Client: An arginine on one of the target's helices sits where both antibody chains meet it. What am I looking at?

Consultant: The target is a bacterial dihydroneopterin aldolase/epimerase domain-containing protein, and the binder is an antibody Fv. All structures and binding outcomes here are computed predictions, not measurements.

Client: The target sequence is: MRILIEDLTFETILGILPHERTTPQRIRIDCAINYVYSDEQFINYADVASEIVRIMNDARFELIETALNVLASALKERFPLIDGLDLSIRKPDILPYCTVGVQQNFSF

The starting antibody is: VH: EVQLVESGGGLVQPGGSLRLSCAASGFTGSEILDHWVRQAPGKGLEWVAAINQDNGTTYYADSVKGRFTISADTSKNTAYLQMNSLRAEDTAVYYCSRDSIVKPQPVWGQGTLVTVSS VL: DIQMTQSPSSLSASVGDRVTITCRASQDISKYLAWYQQKPGKAPKLLIYSADKLESGVPSRFSGSRSGTDFTLTISSLQPEDFATYYCQQEWRQPRTFGQGTKVEIK

The predicted pose of the binder on its target:
Amino acid sequence: MRILIEDLTFETILGILPHERTTPQRIRIDCAINYVYSDEQFINYADVASEIVRIMNDARFELIETALNVLASALKERFPLIDGLDLSIRKPDILPYCTVGVQQNFSF
Amino acid sequence: EVQLVESGGGLVQPGGSLRLSCAASGFTGSEILDHWVRQAPGKGLEWVAAINQDNGTTYYADSVKGRFTISADTSKNTAYLQMNSLRAEDTAVYYCSRDSIVKPQPVWGQGTLVTVSS
Amino acid sequence: DIQMTQSPSSLSASVGDRVTITCRASQDISKYLAWYQQKPGKAPKLLIYSADKLESGVPSRFSGSRSGTDFTLTISSLQPEDFATYYCQQEWRQPRTFGQGTKVEIK
């Protein structure tokens, strides 16, 4: 089974630039989850989305790459049924003519 | 077996300064958050400050902002709370606690008493 | 900052009673709410985390629940060792604010 969380959008501290360390910016996260579904065990996608938001707000990451690695570790620990993750984080507002971001796939 | 030990509490006059330490042992991992929480005599728990050890980000309660500074020395596995311009209302037992971003369930120290009195 | 409003401030109960303590968050905090027990002269002890998850070694008579921004700690049958002060704490964002506390006393 594959859960899709698309366009998870919120403001948070992310980045290394001086203004990024003090001013929240809008980010967009896409998350796709591979897992083994059964009638007795499932993953609540609202709980996954909340965990992502909490971690991003708590950690105030400097690098997107660090954020992706920490999110993957935390989600696997909290949701052990996860077999794979496809995570992306974008900064839609940092450049005037494009959206930039980093994406990573994780296998467990 | 994670253990936290606070030290540096004592009696100080109003306007004075103290530095508290929280030495950790047995805790391993990354994305560590160290916290200070205080409790005035007969009162409830009040969160005071936190530091993210990975990137140095600090957080303060409004009641202490500008007077208290949290810091950490990762080589000593120790967090500090520098308390300046102390007031009578800062009299409390100060607890340190530690969790991580991945596992936000903290362990607690035993507390150290700070008394601010003439 | 997220305010946590805890009620009642105190209650009197007998051994065997069902006790309910509530905590309301000033904004959505999802399930990120912890309950602590504190006895005089001791550090707080974690009972419940993530609104309804029981900490290891905590008796099953303790339970937590959530409805929106309202959170409840229930002690199904109060025991002599349960007379203490109880605090909620939100785990959603910094500062990790506490409720005012609820003192549970012998009636």
């Amino acid at each position: 089974m594959r859960i899709l969380i698309e366009d998870l959008t919120f403001e948070t501290i992310l980045g290394i630039l001086p203004h990024e360390r003090t001013t929240p910016q809008r980010i967009r996260i896409d998350c796709a989850i591979n897992y083994v579904y059964s009638d007795e065990q499932f993953i609540n996608y609202a709980d996954v989305a909340s965990e992502i938001v909490r971690i991003m707000n708590d950690a105030r990451f400097e690098l997107i790459e660090t954020a992706l690695n920490v999110l993957a570790s935390a989600l696997k620990e909290r949701f052990p049924l996860i077999d794979g993750l496809d995570l992306s984080i974008r900064k839609p507002d940092i450049l005037p003519y494009c959206t930039v971001g980093v994406q990573q796939n994780f296998s467990f | 077996e994670v253990q936290l030990v606070e030290s540096g509490g004592g009696l100080v006059q109003p306007g004075g300064s103290l530095r508290l330490s929280c030495a950790a042992s047995g805790f391993t991992g990354s994305e560590i958050l160290d916290h200070w929480v205080r409790q005035a005599p007969g009162k409830g728990l009040e969160w005071v400050a936190a530091i993210n050890q990975d990137n140095g980000t600090t957080y303060y309660a409004d009641s202490v902002k500008g007077r208290f500074t949290i810091s950490a020395d990762t080589s000593k596995n120790t967090a500090y709370l520098q308390m300046n311009s102390l007031r009578a209302e800062d009299t409390a037992v100060y607890y340190c606690s530690r969790d991580s971003i991945v596992k936000p369930q903290p362990v607690w120290g035993q507390g150290t008493l700070v008394t601010v009195s003439s | 900052d997220i305010q946590m409003t805890q009620s009642p401030s105190s209650l009197s109960a007998s051994v065997g009673d069902r006790v309910t303590i509530t905590c309301r968050a000033s904004q959505d905090i999802s399930k990120y709410l912890a309950w602590y027990q504190q006895k005089p002269g001791k550090a707080p002890k974690l009972l419940i985390y993530s609104a309804d998850k029981l900490e290891s070694g905590v008796p099953s008579r303790f339970s937590g629940s959530r409805s929106g921004t309202d959170f409840t700690l229930t002690i199904s049958s109060l025991q002599p060792e349960d007379f203490a002060t109880y605090y909620c704490q939100q785990e959603w964002r910094q500062p990790r604010t506490f409720g005012q506390g609820t003192k549970v006393e012998i009636k």

Consultant: Numbering runs sequentially along each chain, making that arginine Arg54. Antibody residues are marked heavy-chain or light-chain; unmarked ones are the target's. Each mutant is compared with the parent sequence, the best design so far.

Client: Heavy-chain E31Y + light-chain Q94M replaces a glutamate resting against Val70 and a glutamine grazing Asp58. Beneficial, detrimental or neutral?

Consultant: Beneficial, by prediction, and both substitutions enter the parent sequence. The contacts stay the same. Tyrosine plausibly suits hydrophobic Val70 better than a charged side chain does, but either substitution could be responsible.

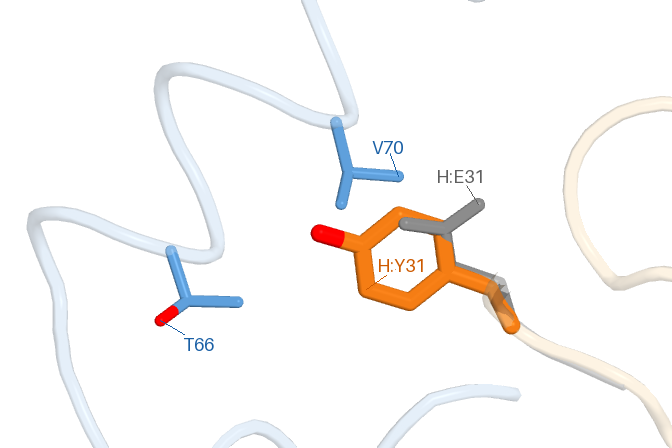
Heavy-chain E31Y beside Thr66 and Val70, with the old side chain gray, the new one orange and target residues blue. In every panel, a dashed line is a polar contact in that particular model; the text counts only contacts that most of the models share.

Client: Heavy-chain G29Y + V102I changes a glycine with no lasting contact and a valine against Ala74. Should it be avoided?

Consultant: No, it boosts predicted binding, and both are carried forward. The tyrosine hydrogen-bonds to Glu77, while the isoleucine spans Ser73, Ala74 and Glu77. Together, the larger side chains probably cover this helix better.

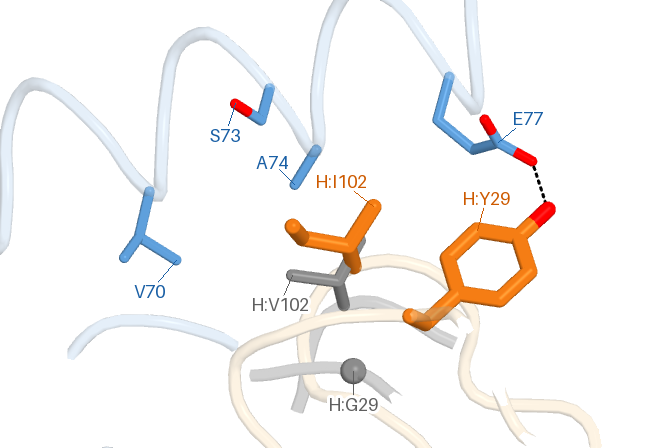
Heavy-chain G29Y + V102I near Val70, Ser73, Ala74 and Glu77.

Client: Heavy-chain N55T + I102V shortens that isoleucine again and replaces an asparagine that hydrogen-bonds to the Ala59 and Arg60 backbone and leans on Glu62. Keep, cut or indifferent?

Consultant: Cut; modelled binding worsens sharply. Valine retains its helix contacts, but threonine only brushes Ala59, and hydrogen bonds elsewhere to Arg54, Ala59 and Glu77 disappear. Losing the hold on the target's loop backbone seems the likelier cause.

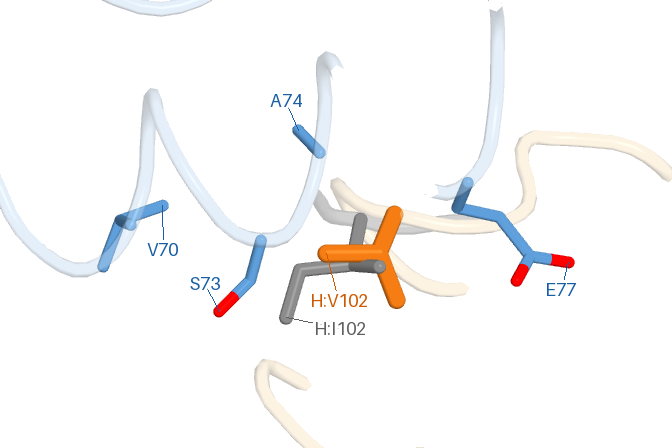
Heavy-chain I102V beside Ser73, Ala74 and Glu77.

Client: Light-chain Y32L + R96P removes a tyrosine that lies against Ser50 and Arg54 and hydrogen-bonds to Glu51 and Arg78, plus an arginine salt-bridged to Asp58 near Arg54. Would you expect it to help?

Consultant: No, it is expected to greatly hinder engagement. No reliable bound arrangement emerges, so the new contacts are unknown. Lost polar bonds or a loop distorted by proline could each contribute.

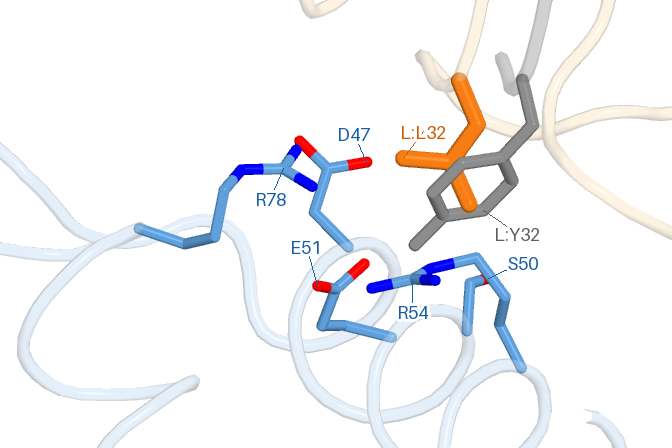
Light-chain Y32L with Ser50, Glu51, Arg54 and Arg78.

Client: Heavy-chain Q105R + light-chain S30F replaces a glutamine without a stable partner and a serine hydrogen-bonded to Ser50. Suppose I claim it binds better. Agree or disagree?

Consultant: Disagree; it is predicted to be about equal, so the parent sequence stays. Phenylalanine rests on Ser50, and Glu77 trades its bond with heavy-chain Tyr29 for a salt bridge with heavy-chain Lys103. Gains and losses may cancel.

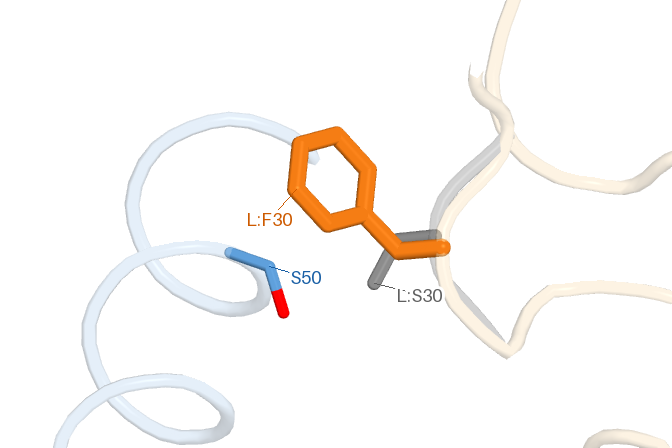
Light-chain S30F next to Ser50.

Client: Heavy-chain I101V + I102V trims two isoleucines. The first touches Ile55 and Ala59 and bonds to Arg54 through its own backbone; the second touches Ser73, Ala74 and Glu77. Is weaker binding expected?

Consultant: Yes, weaker binding is predicted. Heavy-chain Val101 keeps those contacts, but Glu77 loses both heavy-chain residue 102 and heavy-chain Tyr29. That tentatively implicates the second substitution.

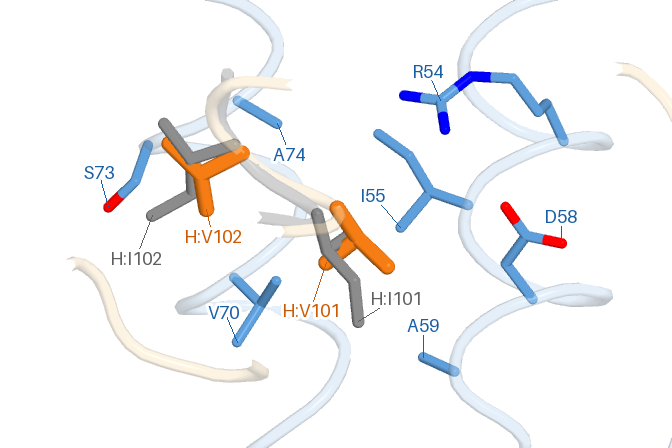
Heavy-chain I101V + I102V among Arg54, Ile55, Ala59, Ser73 and Ala74.

Client: Heavy-chain I102Y + light-chain R96K changes that same isoleucine on the helix and the arginine paired with Asp58. Which label fits?

Consultant: Detrimental, in the prediction. Lysine preserves the salt bridge and tyrosine hydrogen-bonds to Ser73, but contacts with Glu77 go, as does the bond from light-chain Tyr32 to Arg78. The bulky ring may shift the fit.

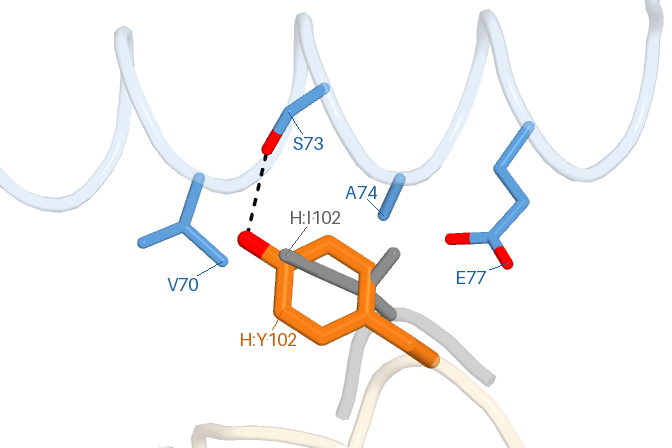
Heavy-chain I102Y near Ser73, Ala74 and Glu77.

Client: Light-chain Y32R + M94Q replaces the tyrosine bonded to Glu51 and Arg78 and the methionine skimming Asp58. Should I avoid it?

Consultant: Yes, predicted binding drops steeply. The glutamine hydrogen-bonds to Asp58 and the arginine pairs with Glu51, but its positive charge also lands near Arg54 and Arg78. Repulsion and the missing ring probably outweigh the new bonds.

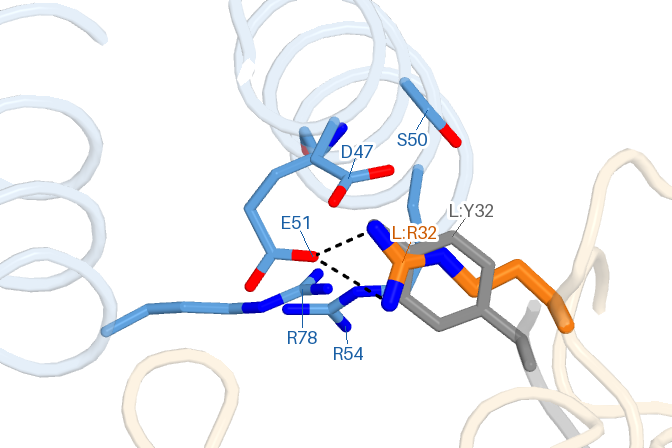
Light-chain Y32R amid Glu51, Arg54 and Arg78.

Client: Heavy-chain N55R + light-chain S30A changes the asparagine on the Ala59 and Arg60 backbone and the serine bonded to Ser50. What's your call?

Consultant: Cut; computed binding is far worse. Arginine merely grazes Thr66, alanine hardly reaches Ser50, and heavy-chain Asn52 loses its bond to Ala59. Arginine is presumably too long to reproduce the close backbone bonds, though the lost serine may matter too.

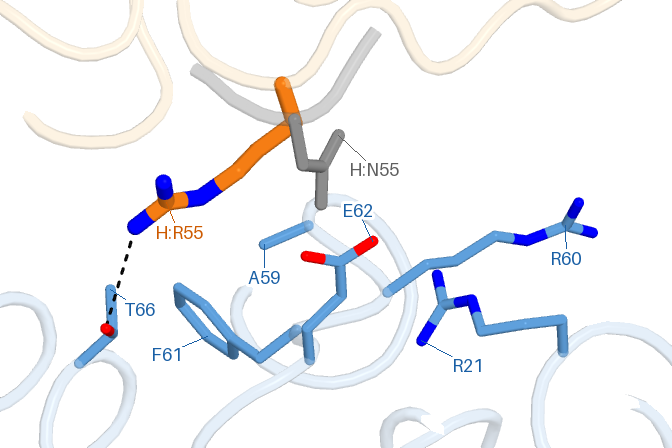
Heavy-chain N55R with Ala59, Arg60, Glu62 and Thr66.

Client: Heavy-chain N55H + light-chain R93E replaces that asparagine and an arginine resting on Asn57. Would it help the antibody engage?

Consultant: No, it is expected to hinder engagement. Histidine keeps the Ala59 bond and the Glu62 contact but misses Arg60, and the glutamate finds no steady partner. Histidine appears to be only a partial stand-in for the amide.

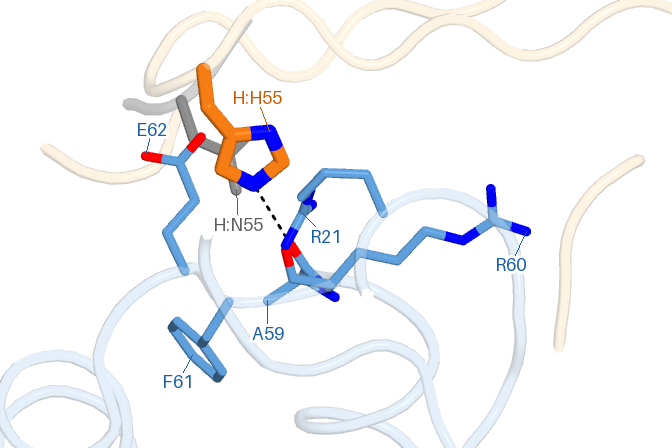
Heavy-chain N55H beside Ala59, Arg60 and Glu62.

Client: Heavy-chain N55H + light-chain E91F pairs the same substitution with one at a glutamate that just reaches Arg54. Would you agree that this is a better binder?

Consultant: I disagree; it is modelled to bind worse. Histidine now makes neither backbone bond, and phenylalanine only skims Arg54. Two mutants sharing the histidine and the outcome cast suspicion on it, without isolating it.

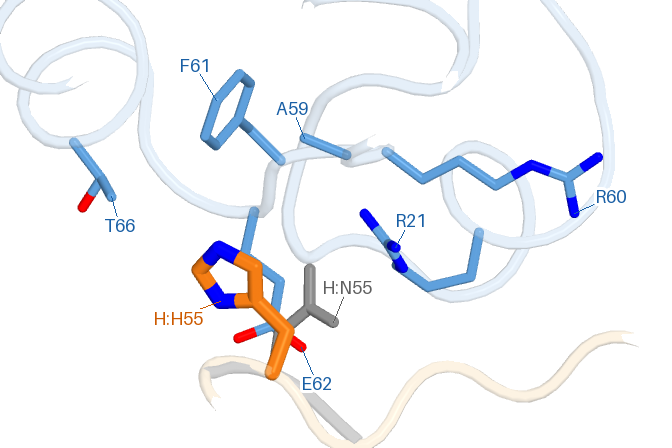
Heavy-chain N55H near Ala59, Phe61 and Glu62.

Client: Heavy-chain D54G + light-chain Y32L removes an aspartate brushing Thr66 and the tyrosine linking Glu51 and Arg78. Would one anticipate it binding less well?

Consultant: Yes, that is the prediction. Glycine makes no stable contact. Leucine still lies against Ser50 and Arg54, but its side chain cannot hydrogen-bond, and light-chain Trp92 slips off both residues. Hydrophobic contact alone seems insufficient here.

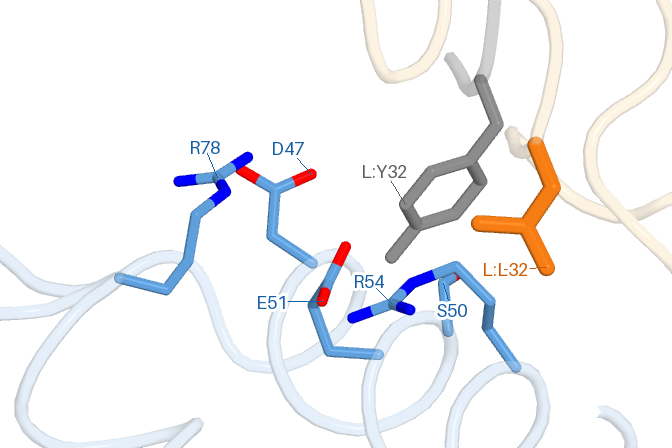
Light-chain Y32L beside Ser50, Glu51, Arg54 and Arg78.

Client: Heavy-chain Y29R + light-chain Y32M replaces two tyrosines, the first bonded to Glu77, the second to Glu51 and Arg78. Beneficial, detrimental or neutral?

Consultant: Detrimental to predicted binding. Arginine forms a salt bridge with Glu77, and methionine settles against Ser50, Glu51 and Arg54 without hydrogen bonds. The new charge pair apparently cannot make up for what the tyrosines provide.

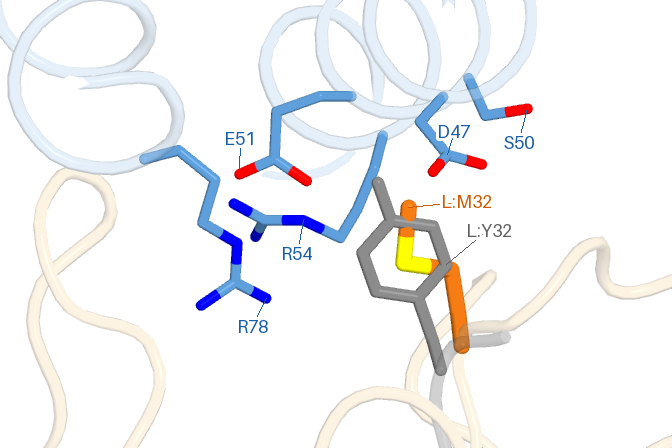
Light-chain Y32M among Ser50, Glu51, Arg54 and Arg78.

Client: Light-chain Y32F + W92L takes the hydroxyl off that second tyrosine and replaces a tryptophan covering Ser50, Val53 and Arg54. Is it one to avoid?

Consultant: Yes, modelled binding drops. Phenylalanine keeps the packing but loses the hydrogen bonds, while leucine scarcely meets Arg54 and Asp58. Both the hydroxyl and the broad tryptophan ring may matter; this mutant cannot separate them.

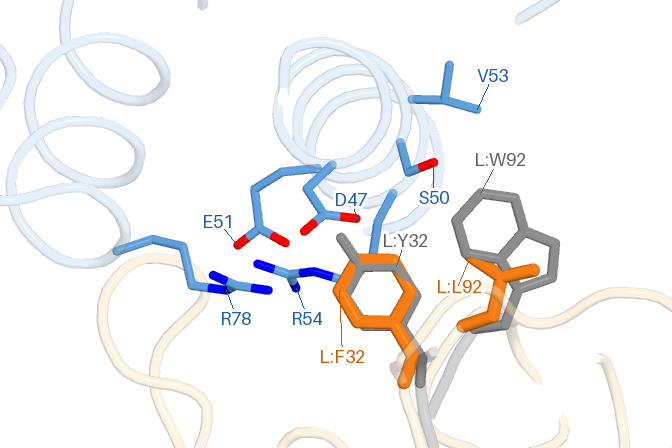
Light-chain Y32F + W92L with Ser50, Glu51, Val53 and Arg54.

Client: Heavy-chain Y31I + N55I changes the tyrosine on Val70 and the asparagine bonded to the loop backbone. Keep, cut or indifferent?

Consultant: Cut; predicted binding falls a long way. Heavy-chain Ile31 still meets Val70, but heavy-chain Ile55 makes only glancing contacts, and other hydrogen bonds to Arg54, Ala59 and Glu77 vanish. As with threonine, a side chain branching near its backbone may fit poorly at heavy-chain position 55.

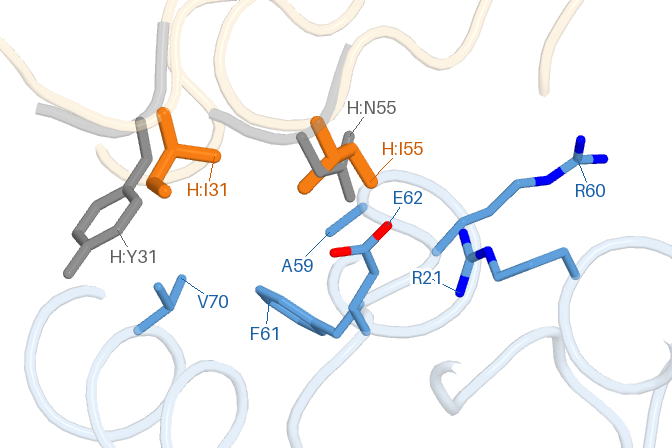
Heavy-chain Y31I + N55I near Ala59, Arg60, Phe61 and Val70.

Client: Heavy-chain L33I + N55A alters a leucine grazing Asp58 and the same asparagine. Would you expect that to help?

Consultant: No, I expect it to hinder binding. Isoleucine stays at the fringe of Asp58, and alanine only brushes Ala59 and Arg60. Alanine is too small to crowd anything, which suggests the missing amide bonds themselves matter.

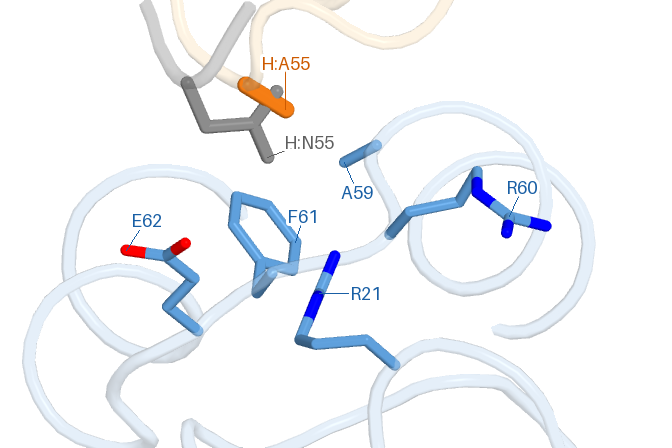
Heavy-chain N55A beside Ala59 and Arg60.

Client: Heavy-chain Y29F + light-chain M94V replaces the tyrosine bonded to Glu77 and the methionine lightly touching Asp58. Say I claim it beats the parent sequence?

Consultant: I disagree; it is predicted to bind worse. Valine remains marginal, phenylalanine has no lasting contact, and hydrogen bonds to Arg54 and Arg78 are lost elsewhere. The hydroxyl may help seat the antibody, although the earlier neutral mutant also loses its bond.

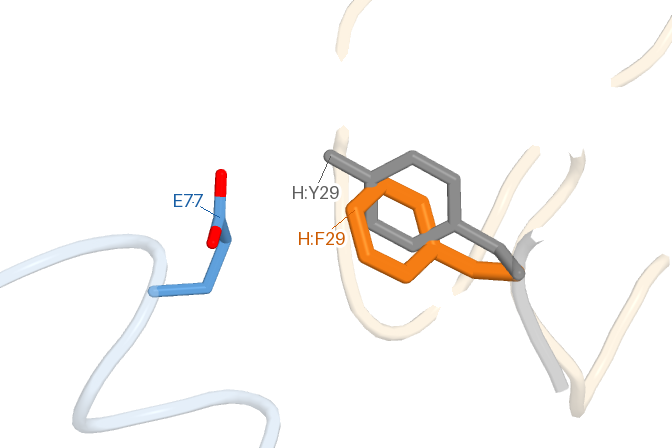
Heavy-chain Y29F next to Glu77.

Client: Heavy-chain N52V + I101V replaces an asparagine bonded to the Ala59 backbone and the isoleucine contacting Arg54, Ile55 and Ala59. Is it expected to bind less well than the parent sequence?

Consultant: No, it is predicted to bind better, and both substitutions are kept. Heavy-chain Val52 just skims Asp58 and Ala59, while heavy-chain Val101 retains Ile55 and its backbone bond to Arg54. Heavy-chain Tyr31 spreads onto Ala59, Phe61 and Thr66, perhaps using freed space. It does so in the heavy-chain I101V + I102V mutant too, so those contacts do not fully explain the gain.

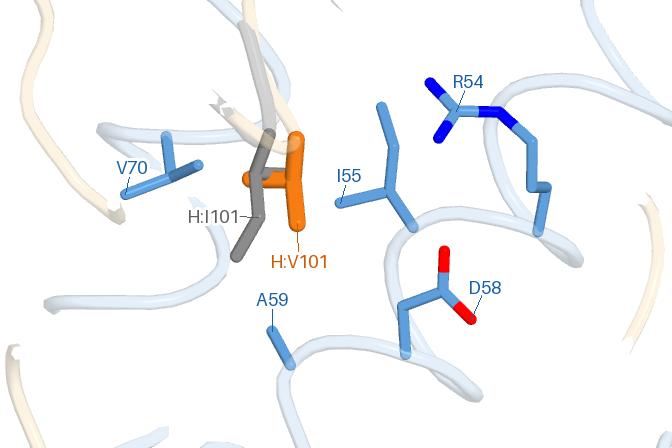
Heavy-chain I101V among Arg54, Ile55, Asp58 and Ala59.

Client: Which design comes out best overall?

Consultant: That one, carrying heavy-chain G29Y + E31Y + N52V + I101V + V102I and light-chain Q94M. It is predicted to bind far better than the start, with a confidently modelled interface.

Its sequence is: VH: EVQLVESGGGLVQPGGSLRLSCAASGFTYSYILDHWVRQAPGKGLEWVAAIVQDNGTTYYADSVKGRFTISADTSKNTAYLQMNSLRAEDTAVYYCSRDSVIKPQPVWGQGTLVTVSS VL: DIQMTQSPSSLSASVGDRVTITCRASQDISKYLAWYQQKPGKAPKLLIYSADKLESGVPSRFSGSRSGTDFTLTISSLQPEDFATYYCQQEWRMPRTFGQGTKVEIK

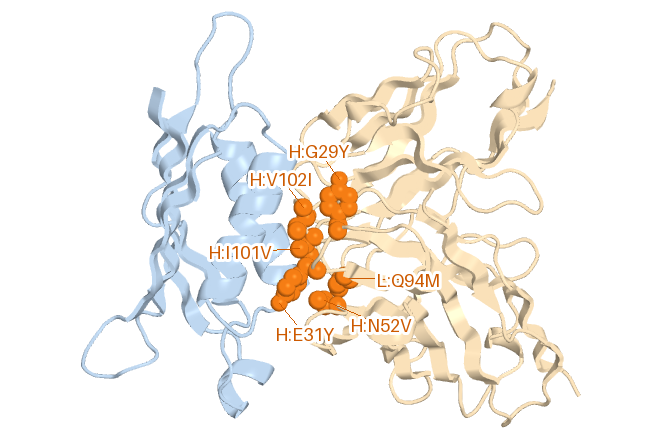
The whole final complex, with the target pale blue, the binder pale orange and side chains that differ from the start as orange spheres.

Client: So what does this target want from a binder?

Consultant: The predictions most consistently favor heavy-chain Asn55, whose compact amide bonds to the Ala59 and Arg60 backbone, and light-chain Tyr32, which combines ring packing on Arg54 with hydrogen bonds to Glu51 and Arg78. Every mutant replacing either fares worse, though always alongside another substitution.

They also favor heavy-chain Tyr29 reaching Glu77, heavy-chain Tyr31 over the patch around Phe61 and Val70, and aliphatic side chains on the helices: heavy-chain Ile102 at Ala74, and heavy-chain Val101 at Ile55 when paired with heavy-chain Val52. The favored design retains light-chain Trp92 across Val53 and Arg54, with light-chain Lys31 and light-chain Arg96 pairing with Asp47 and Asp58.

They argue against adding positive charge between Arg54 and Arg78, shrinking or enlarging heavy-chain Ile102, and trading the hydrogen bonds of heavy-chain Asn55 or light-chain Tyr32 for purely hydrophobic contact.